Client: An arginine on a target loop sits among aromatic, aliphatic and charged side chains of my antibody Fv. The target is a bacterial iron-binding zinc finger CDGSH type domain-containing protein.

Target sequence: MTPVVEIKVRDHGPYKVTGPVRLIDAEGNTFDVGDGPIALCRCGWSKTKPFCDRTHREEGFESCERASD

Starting Fv: VH: QVQLQQSGPRLVRPSQTLSLTCAISGDSITSLFILWSWIRQSPSRGLEWLGRTYYLGQWQNDYAVSVKSRITVNPDTSRNQFTLQLNSVTPEDTALYYCARGDDTYYGISFAYWGQGTLVTVSS VL: QSALTQPASVSGSPGQSITISCTGTSSDIGRGNYVSWYQQHPDKAPKVLLYDVSKRPSGVSSRFSGSKSGNTASLTISGLQAEDQADYHCSSEARGNQIVFGGGTKLTVL

Predicted structure:
């Protein structure tokens, strides 16, 4: 059975990814992300893309997404 | 149940490097949205945040502007601990040093867990 | 170089209420960053009393409450008791991924 990967869209913040993932770049190379949860940039301003670096807080990123909208 | 245990020397000579270690039990140093921090306290400056290290898929660091040129905070995942290195110390760096777990609560940071404190004296 | 301004001292009698202010700037509290409050007894590490302005961790008395208006956050201690005599510190995130503390307030219970 494949575990369910959960991706939480945090208000005003990153995607929180929980569960086993393989993160690859456009050329198919794998990022080394380990087994624990990771945070992926949603604001577009991280200096360590694709990973969050809390720049969303610095720049005042605003986004509240709801699945029922 | 989260505990932070500090270790390191209490006397450092001027111009040397101050090095402290904070060992974590009851939590993982790679816990997401946890900001592992160093804070010091002195009578003249009160509580002063120095810097932090944290993991969000890649290790990140933030350092206080006042010490940015001299400070390094490093994680050690194999020992579940993190370190402070402060280079080129002067007597102005004499203070009580704390490690602390900073929880990113979305709108702010909460320092709910603190180490026991290490009084570091910088003197000849 | 405290970026947050607190009164240096406040005093009160048992049973009274007192309020400690923490005033920041547009770089910290004024950016919408929420304040946390810490109580510190002599020779002890700080203990979090409040986070996110007004939320109490488990085990913290409801006598401690918090609020904010504009660039100022407030800690209110109701029903003052002798053991409340301590130093009180506020903290906030600030611009540039910084953390700032207030200068601290010594509360004396008379």
């Amino acid at each position: 059975m494949t575990p369910v990967v959960e991706i939480k869209v945090r208000d005003h913040g990153p995607y929180k990814v929980t569960g086993p993932v393989r993160l690859i770049d456009a050329e198919g190379n794998t990022f080394d992300v380990g087994d624990g949860p990771i945070a992926l940039c949603r604001c577009g301003w991280s200096k360590t893309k694709p990973f969050c670096d809390r720049t969303h807080r610095e720049e005042g990123f605003e986004s509240c997404e709801r699945a029922s909208d | 149940q989260v505990q932070l245990q500090q270790s390191g020397p209490r006397l450092v000579r001027p111009s040397q490097t101050l090095s402290l270690t904070c060992a974590i039990s009851g939590d993982s140093i790679t816990s997401l949205f946890i900001l592992w921090s160093w804070i010091r306290q002195s009578p003249s400056r009160g509580l002063e945040w120095l810097g932090r290290t944290y993991y969000l898929g890649q290790w990140q660091n933030d350092y206080a502007v006042s010490v940015k040129s001299r400070i390094t905070v490093n994680p050690d995942t194999s020992r579940n601990q993190f370190t402070l290195q402060l280079n080129s110390v002067t007597p102005e760096d004499t203070a009580l040093y704390y490690c602390a777990r900073g929880d990113d609560t979305y709108y702010g940071i909460s320092f709910a867990y603190w180490g026991q404190g290490t009084l570091v004296t910088v003197s000849s | 170089q405290s970026a947050l301004t607190q009164p240096a001292s406040v005093s009160g009698s048992p049973g009274q209420s007192i309020t400690i202010s923490c005033t920041g700037t547009s770089s910290d509290i004024g950016r919408g960053n929420y304040v946390s409050w810490y109580q510190q007894h002599p020779d002890k590490a700080p203990k979090v009393l409040l986070y996110d302005v007004s939320k109490r961790p488990s085990g913290v008395s409801s006598r401690f409450s918090g609020s904010k208006s504009g660039n100022t956050a407030s800690l209110t201690i109701s029903g003052l008791q002798a053991e409340d005599q301590a130093d009180y510190h506020c903290s906030s995130e600030a611009r540039g991924n910084q953390i700032v503390f207030g200068g601290g307030t010594k509360l004396t219970v008379l």

Consultant: That is target Arg54. Calling the antibody's heavy and light chains HC and LC, it packs against HC Leu35 and Tyr54 and forms salt bridges with HC Asp104 and LC Glu93. Numbering is sequential along each chain. All structures and outcomes here come from computation, with nothing measured. Each trial is compared with the baseline, the best design so far.

Client: LC Asn33 has no steady contact with the target. What does LC N33D do to affinity?

Consultant: It lowers predicted affinity, so the starting design remains the baseline. The variant cannot be placed reliably on the target, and the contacts don't explain the loss.

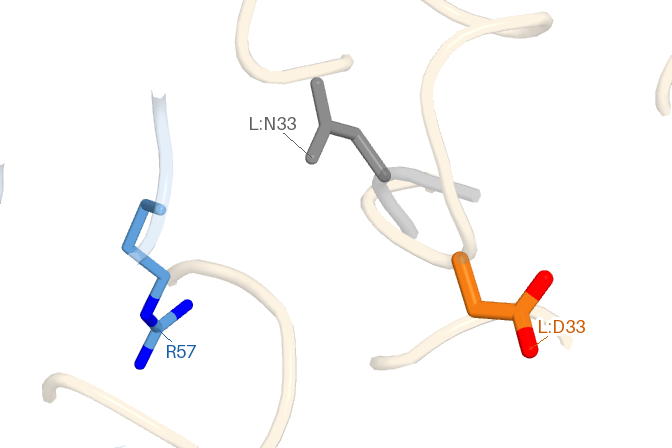
LC N33D near target Arg57, with the old side chain gray, the new one orange and the target blue. Throughout, dashed lines are the polar contacts of just the one model drawn; some don't hold up in repeat predictions, and the text doesn't count them.

Client: HC Gly57 grazes target Asp32, Ile38 and Phe51, while the HC Tyr107 backbone hydrogen-bonds to target Arg57. Does HC G57H with Y107T weaken or strengthen the association?

Consultant: It strengthens it in the prediction, and both mutations enter the baseline. HC His57 rests against target Phe51, while HC Thr107 only brushes target His12 and Arg57. Nearby, HC Leu56 trades target Ala39 for Asp53. The added ring packing may help, but neither mutation is tested alone.

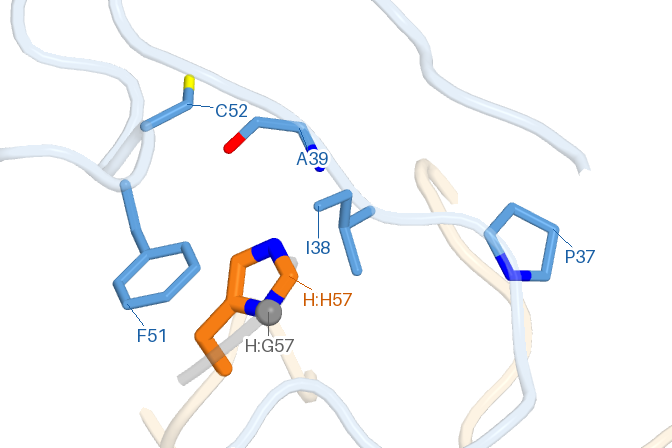
HC G57H with target Pro37, Ile38, Ala39, Phe51 and Cys52.

Client: HC Gln60 now scarcely reaches target Asp53. Should I expect HC Q60H to leave binding intact, or change it?

Consultant: Expect it to stay intact. The histidine packs against target Asp53, while LC Arg95 loses a hydrogen bond to the target Glu58 backbone. These changes may offset each other, and the baseline keeps glutamine.

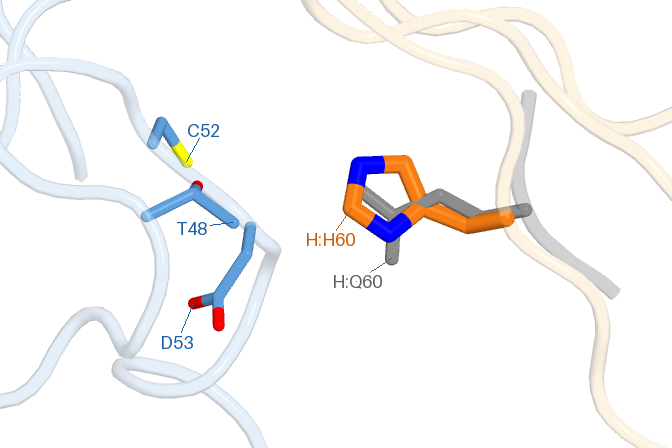
HC Q60H with target Thr48, Cys52 and Asp53.

Client: LC Arg31 and Arg95 hydrogen-bond to the backbones of target Arg57 and Glu58, respectively. What do LC R31T and R95L do to affinity?

Consultant: They lower predicted affinity and are dropped. Neither replacement keeps a steady contact. Threonine is probably too short, and leucine's side chain cannot donate a hydrogen bond, though their separate costs are unknown.

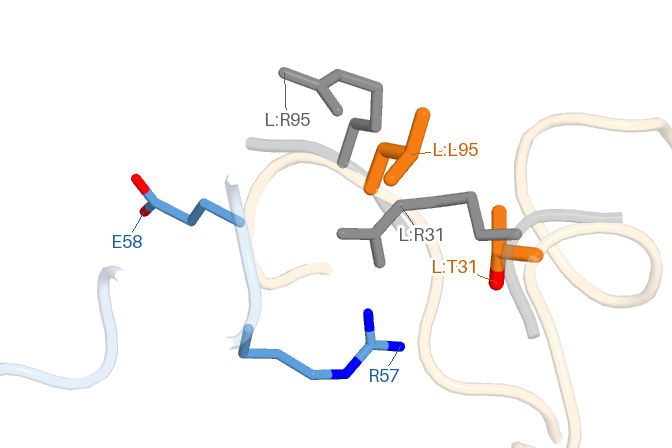
LC R31T and R95L with target Arg57 and Glu58.

Client: HC Thr105 lightly touches target Arg57, LC Arg31 bonds to that residue's backbone, and the LC Gly96 backbone bonds to target Glu58. Does HC T105I with LC R31L and G96A weaken or strengthen the association?

Consultant: It greatly weakens the modelled association, leaving no dependable pose, so the baseline stands. Removing polar groups or crowding a glycine turn could each disturb the fit around target Arg57 and Glu58.

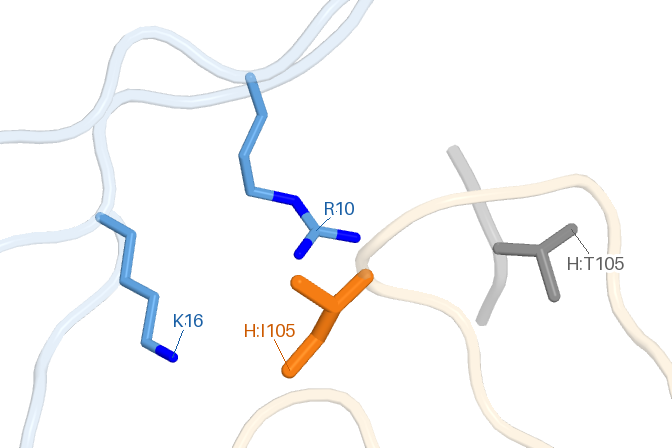
HC T105I laid onto the earlier design's pose, with target Arg10 and Lys16.

Client: HC Tyr106 lies against target Lys8 and Arg10, hydrogen-bonding to that lysine and, through its backbone, to target Arg57. Should I expect HC Y106D to leave binding intact, or change it?

Consultant: Expect a change for the better, and this becomes the baseline. HC Asp106 forms a salt bridge with target Lys8, despite the like charge of target Asp11 nearby. An acid plausibly suits this otherwise basic patch. Contacts also shift elsewhere: LC Arg95 gains a salt bridge to target Glu58, and LC Tyr34 packs against target Arg57, which loses its bridge to LC Glu93.

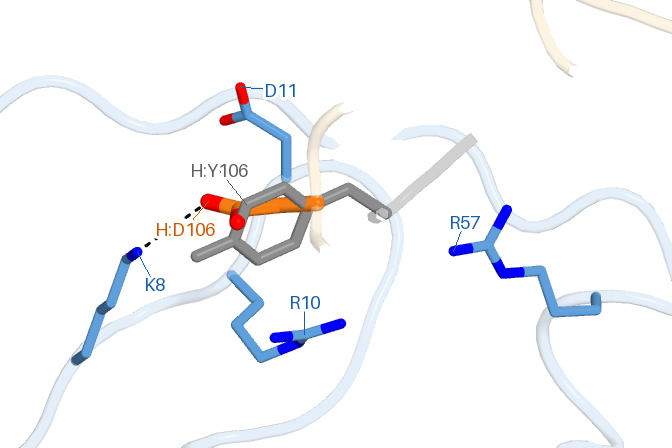
HC Y106D with target Lys8, Arg10, Asp11 and Arg57.

Client: HC Phe33 nestles among target Arg10, Pro14, Lys16 and Ala39. What does HC F33H do to affinity?

Consultant: It sharply lowers predicted affinity, and phenylalanine stays. No reliable pose emerges. Proline, alanine and the carbon stems of arginine and lysine offer a greasy surface, which probably suits the smaller, more polar histidine poorly.

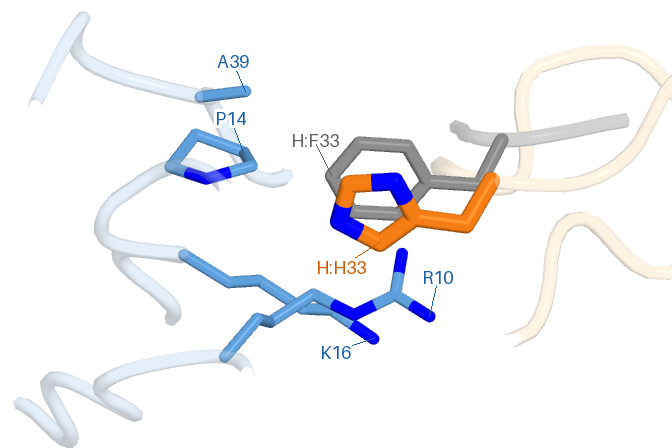
HC F33H with target Arg10, Pro14, Lys16 and Ala39.

Client: LC Val53 and Ile99 lack steady target contacts, while LC Arg95 pairs with target Glu58. Do LC V53T, R95K and I99L weaken or strengthen the association?

Consultant: They do neither in the prediction, so the baseline is unchanged. LC Lys95 only skims target Glu58, and the other replacements stay out of contact. HC Asp106 exchanges its target Lys8 bridge for contacts with target Gly13 and His56, and HC Asp62 pairs with target Arg54. The polar network seems to have comparable alternative arrangements.

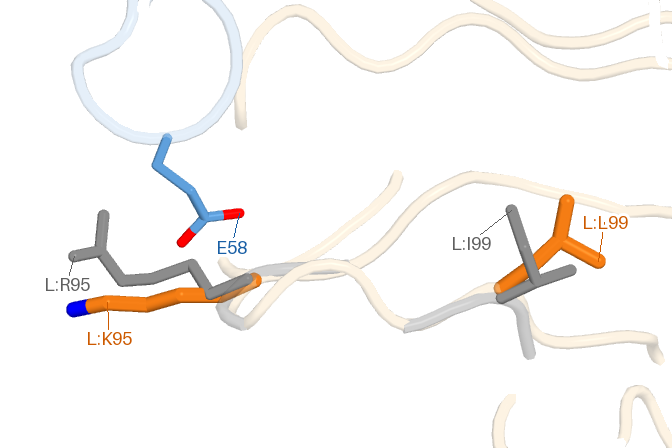
LC R95K and I99L with target Glu58.

Client: HC Leu35 packs against target Arg54. HC Asp104 forms salt bridges with target Arg54 and Arg57, and its backbone bonds to target Arg10. HC Asp106 pairs with target Lys8. Should I expect HC L35E, D104Y and D106W to leave binding intact?

Consultant: Expect a large change for the worse; none is kept. The variant has no trustworthy placement. Swapping acids for bulky rings likely sacrifices charge pairing and crowds the site, though the blame cannot be divided among the mutations.

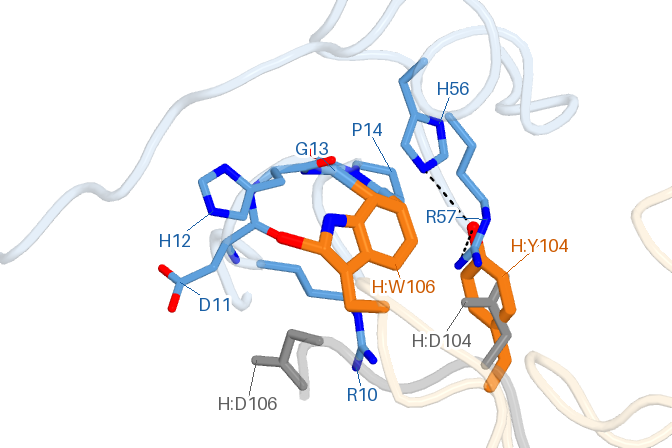
HC D104Y and D106W with target residues including Arg10, Asp11, His12 and Arg57.

Client: Given the salt bridge from LC Arg95 to target Glu58, what does LC R95K alone do to affinity?

Consultant: Nothing meaningful; predicted affinity holds steady, and arginine stays. Lysine hardly reaches target Glu58, while LC Glu93 regains its bridge to target Arg57. The lost pairing appears either minor or compensated.

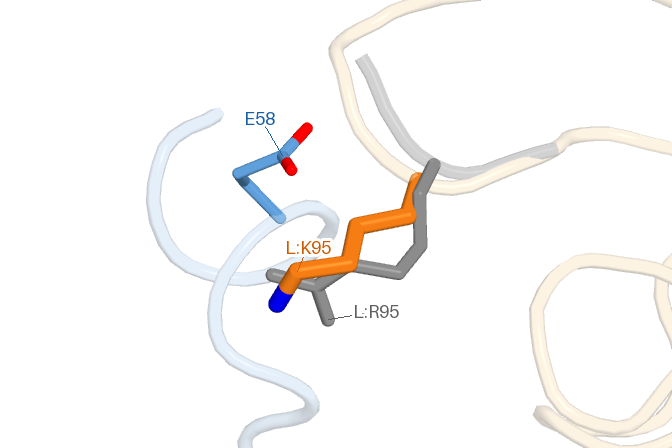
LC R95K with target Glu58.

Client: HC Leu56 sits against target Cys52, Asp53 and Arg54. Does HC L56F weaken or strengthen the association?

Consultant: It weakens the computed association, so leucine remains. The ring still packs against target Cys52 and Arg54 but no longer Asp53. Among other shifts, HC Leu32 loses its packing with target Lys16. A larger, flatter side chain may nudge the antibody out of its fit.

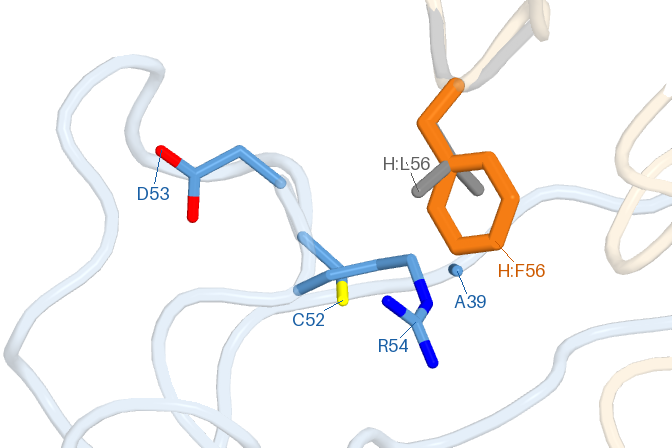
HC L56F with target Ala39, Cys52, Asp53 and Arg54.

Client: HC Asp104 pairs with target Arg54 and Arg57. The latter also hydrogen-bonds to the HC Thr105 backbone and to LC Tyr34, which packs against it. Should I expect HC D104K and T105V with LC Y34V to change binding?

Consultant: Yes, predicted binding becomes far worse, and the baseline holds. No pose is convincing. Lysine between the target's arginines would plausibly be repelled, but the valines could contribute too.

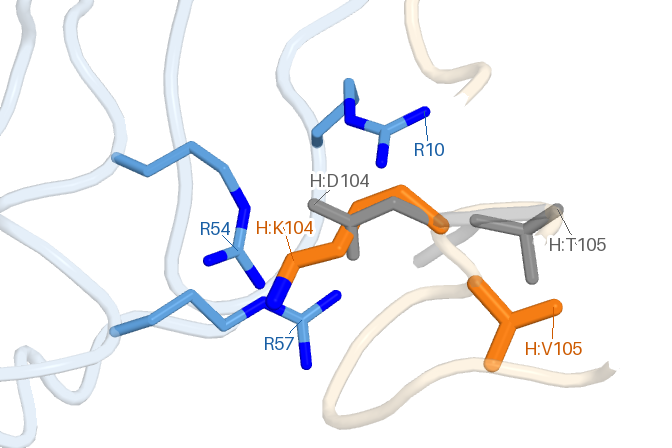
HC D104K and T105V laid onto the earlier design's pose, with target Arg10, Arg54 and Arg57.

Client: Back to HC Phe33, against target Arg10, Pro14, Lys16 and Ala39. What does HC F33W do to affinity?

Consultant: It lowers predicted affinity steeply and is not kept. Tryptophan touches the same residues, but neighbouring HC Leu32 loses its packing with target Lys16 and Ala39. The bigger ring may displace its neighbour, suggesting that size matters here as well as greasiness.

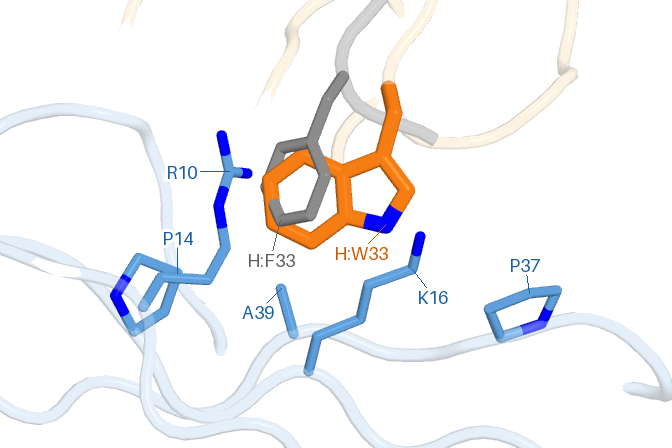
HC F33W with target Arg10, Pro14, Lys16, Pro37 and Ala39.

Client: With HC Phe33 on that same patch and the LC Gly96 backbone bonded to target Glu58, does HC F33Q with LC G96A weaken or strengthen the association?

Consultant: It severely weakens the predicted association, with no credible pose, and both are discarded. Losing the ring fits the other results at HC position 33, but LC G96A also appeared in an earlier poor variant and may share the blame.

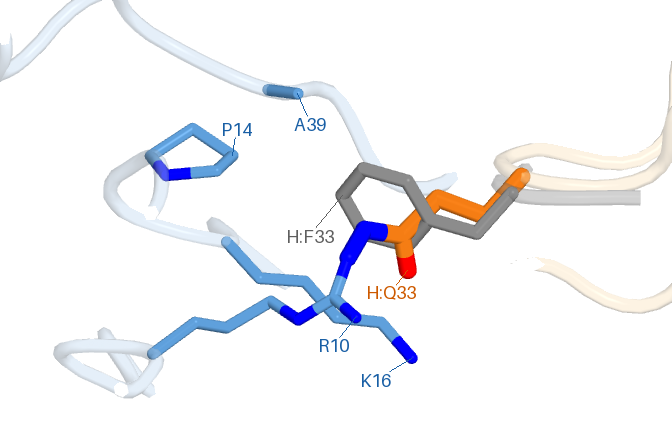
HC F33Q with target Arg10, Pro14, Lys16 and Ala39.

Client: HC Arg52 lies near the like-charged target Arg54, and HC Asp106 pairs with target Lys8 close to target Asp11. Should I expect HC R52P and D106T to leave binding intact, or change it?

Consultant: Expect it to become much worse, so neither carries forward. HC Pro52 makes no steady contact, and HC Thr106 merely brushes target Arg10, Asp11, His12 and Arg57. Proline may distort its loop, or losing the acid may outweigh any relief from repulsion. New salt bridges elsewhere don't rescue the variant.

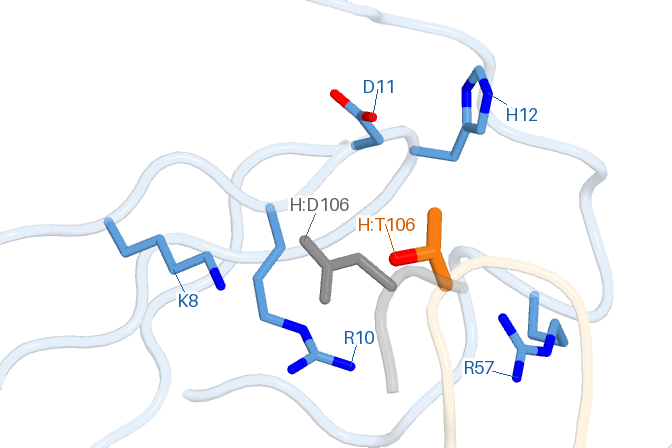
HC D106T with target Lys8, Arg10, Asp11, His12 and Arg57.

Client: HC Gln60 grazes target Asp53, HC Thr107 has no steady contact, and HC Ile109 just reaches target Arg54. What do HC Q60F, T107Y and I109M do to affinity?

Consultant: They raise predicted affinity, and all join the baseline. HC Phe60 packs against target Asp53, while HC Met109 remains peripheral. The restored HC Tyr107 lies against target Asp11 and His12, hydrogen-bonding to that aspartate and, by its backbone, to target Arg57. The added contacts may outweigh lost salt bridges to target Lys8 and Glu58, but no single mutation can take the credit.

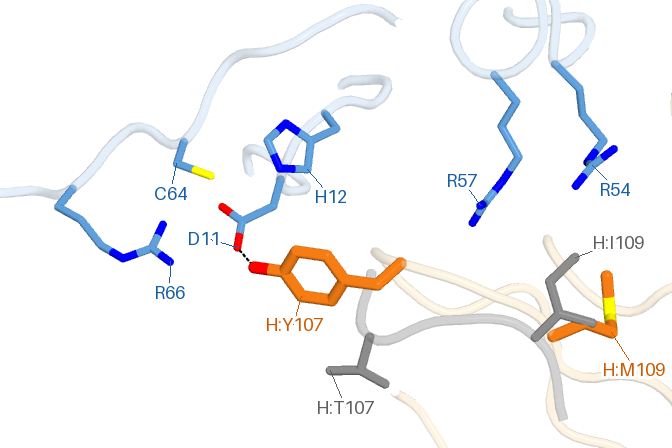
HC T107Y and I109M with target residues including Asp11, His12, Arg54 and Arg57.

Client: HC Tyr54 rests against target Arg54. Does HC Y54Q weaken or strengthen the association?

Consultant: It greatly weakens the modelled association, so tyrosine stays. Glutamine makes only glancing contact, and HC Leu35 and Leu56 also lose their packing against that arginine. The ring probably holds it in place for its other partners.

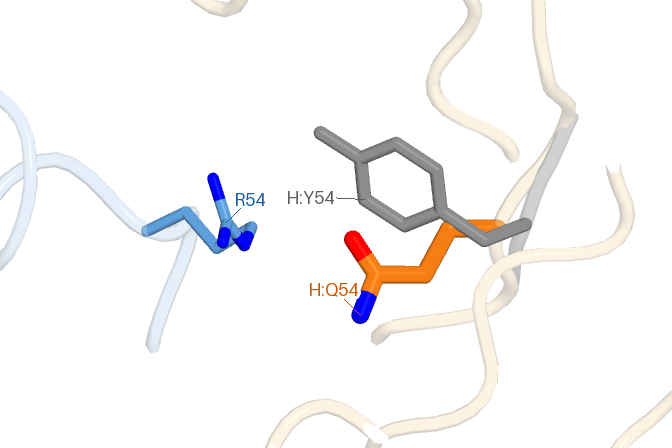
HC Y54Q with target Arg54.

Client: Which design is best overall?

Consultant: The one carrying HC G57H, Q60F, Y106D and I109M, with HC Tyr107 restored and the LC unchanged. Its predicted binding is far better than the start's, and its interface is confidently modelled.

Its sequence: VH: QVQLQQSGPRLVRPSQTLSLTCAISGDSITSLFILWSWIRQSPSRGLEWLGRTYYLHQWFNDYAVSVKSRITVNPDTSRNQFTLQLNSVTPEDTALYYCARGDDTDYGMSFAYWGQGTLVTVSS VL: QSALTQPASVSGSPGQSITISCTGTSSDIGRGNYVSWYQQHPDKAPKVLLYDVSKRPSGVSSRFSGSKSGNTASLTISGLQAEDQADYHCSSEARGNQIVFGGGTKLTVL

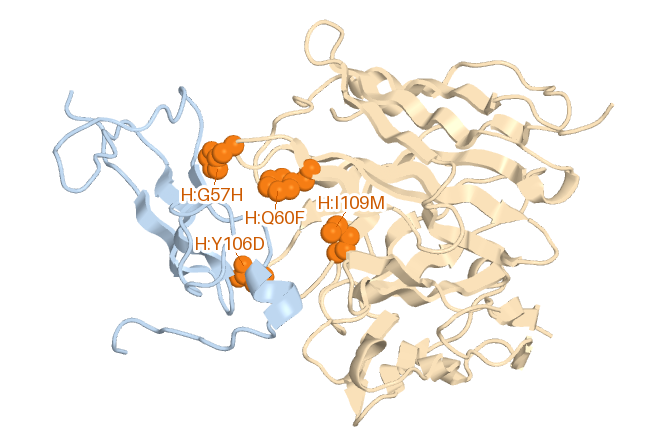
The whole final complex, with the target pale blue, the binder pale orange and side chains that differ from the start as orange spheres.

Client: What does this target want from a binder?

Consultant: The predictions favor closely fitted packing: HC Phe33 on the patch around target Pro14, and HC Tyr54 and Leu56 against target Arg54. They also favor aspartate at HC position 106, which ends up paired with target Arg10, so the basic neighbourhood may matter more than any particular bridge. Single mutations support each of these choices.

On the less direct evidence of combined mutations, they favor HC Asp104 between target Arg54 and Arg57, rings at HC positions 57, 60 and 107, and LC Arg31 and Gly96 for hydrogen bonds to target Arg57 and Glu58. LC position 95 accepts arginine or lysine.

For predicted binding, avoid a larger or more polar residue at HC position 33, loss of the ring at HC 54, phenylalanine at HC 56, aspartate at LC 33, and combinations that strip the acids facing the target's arginines.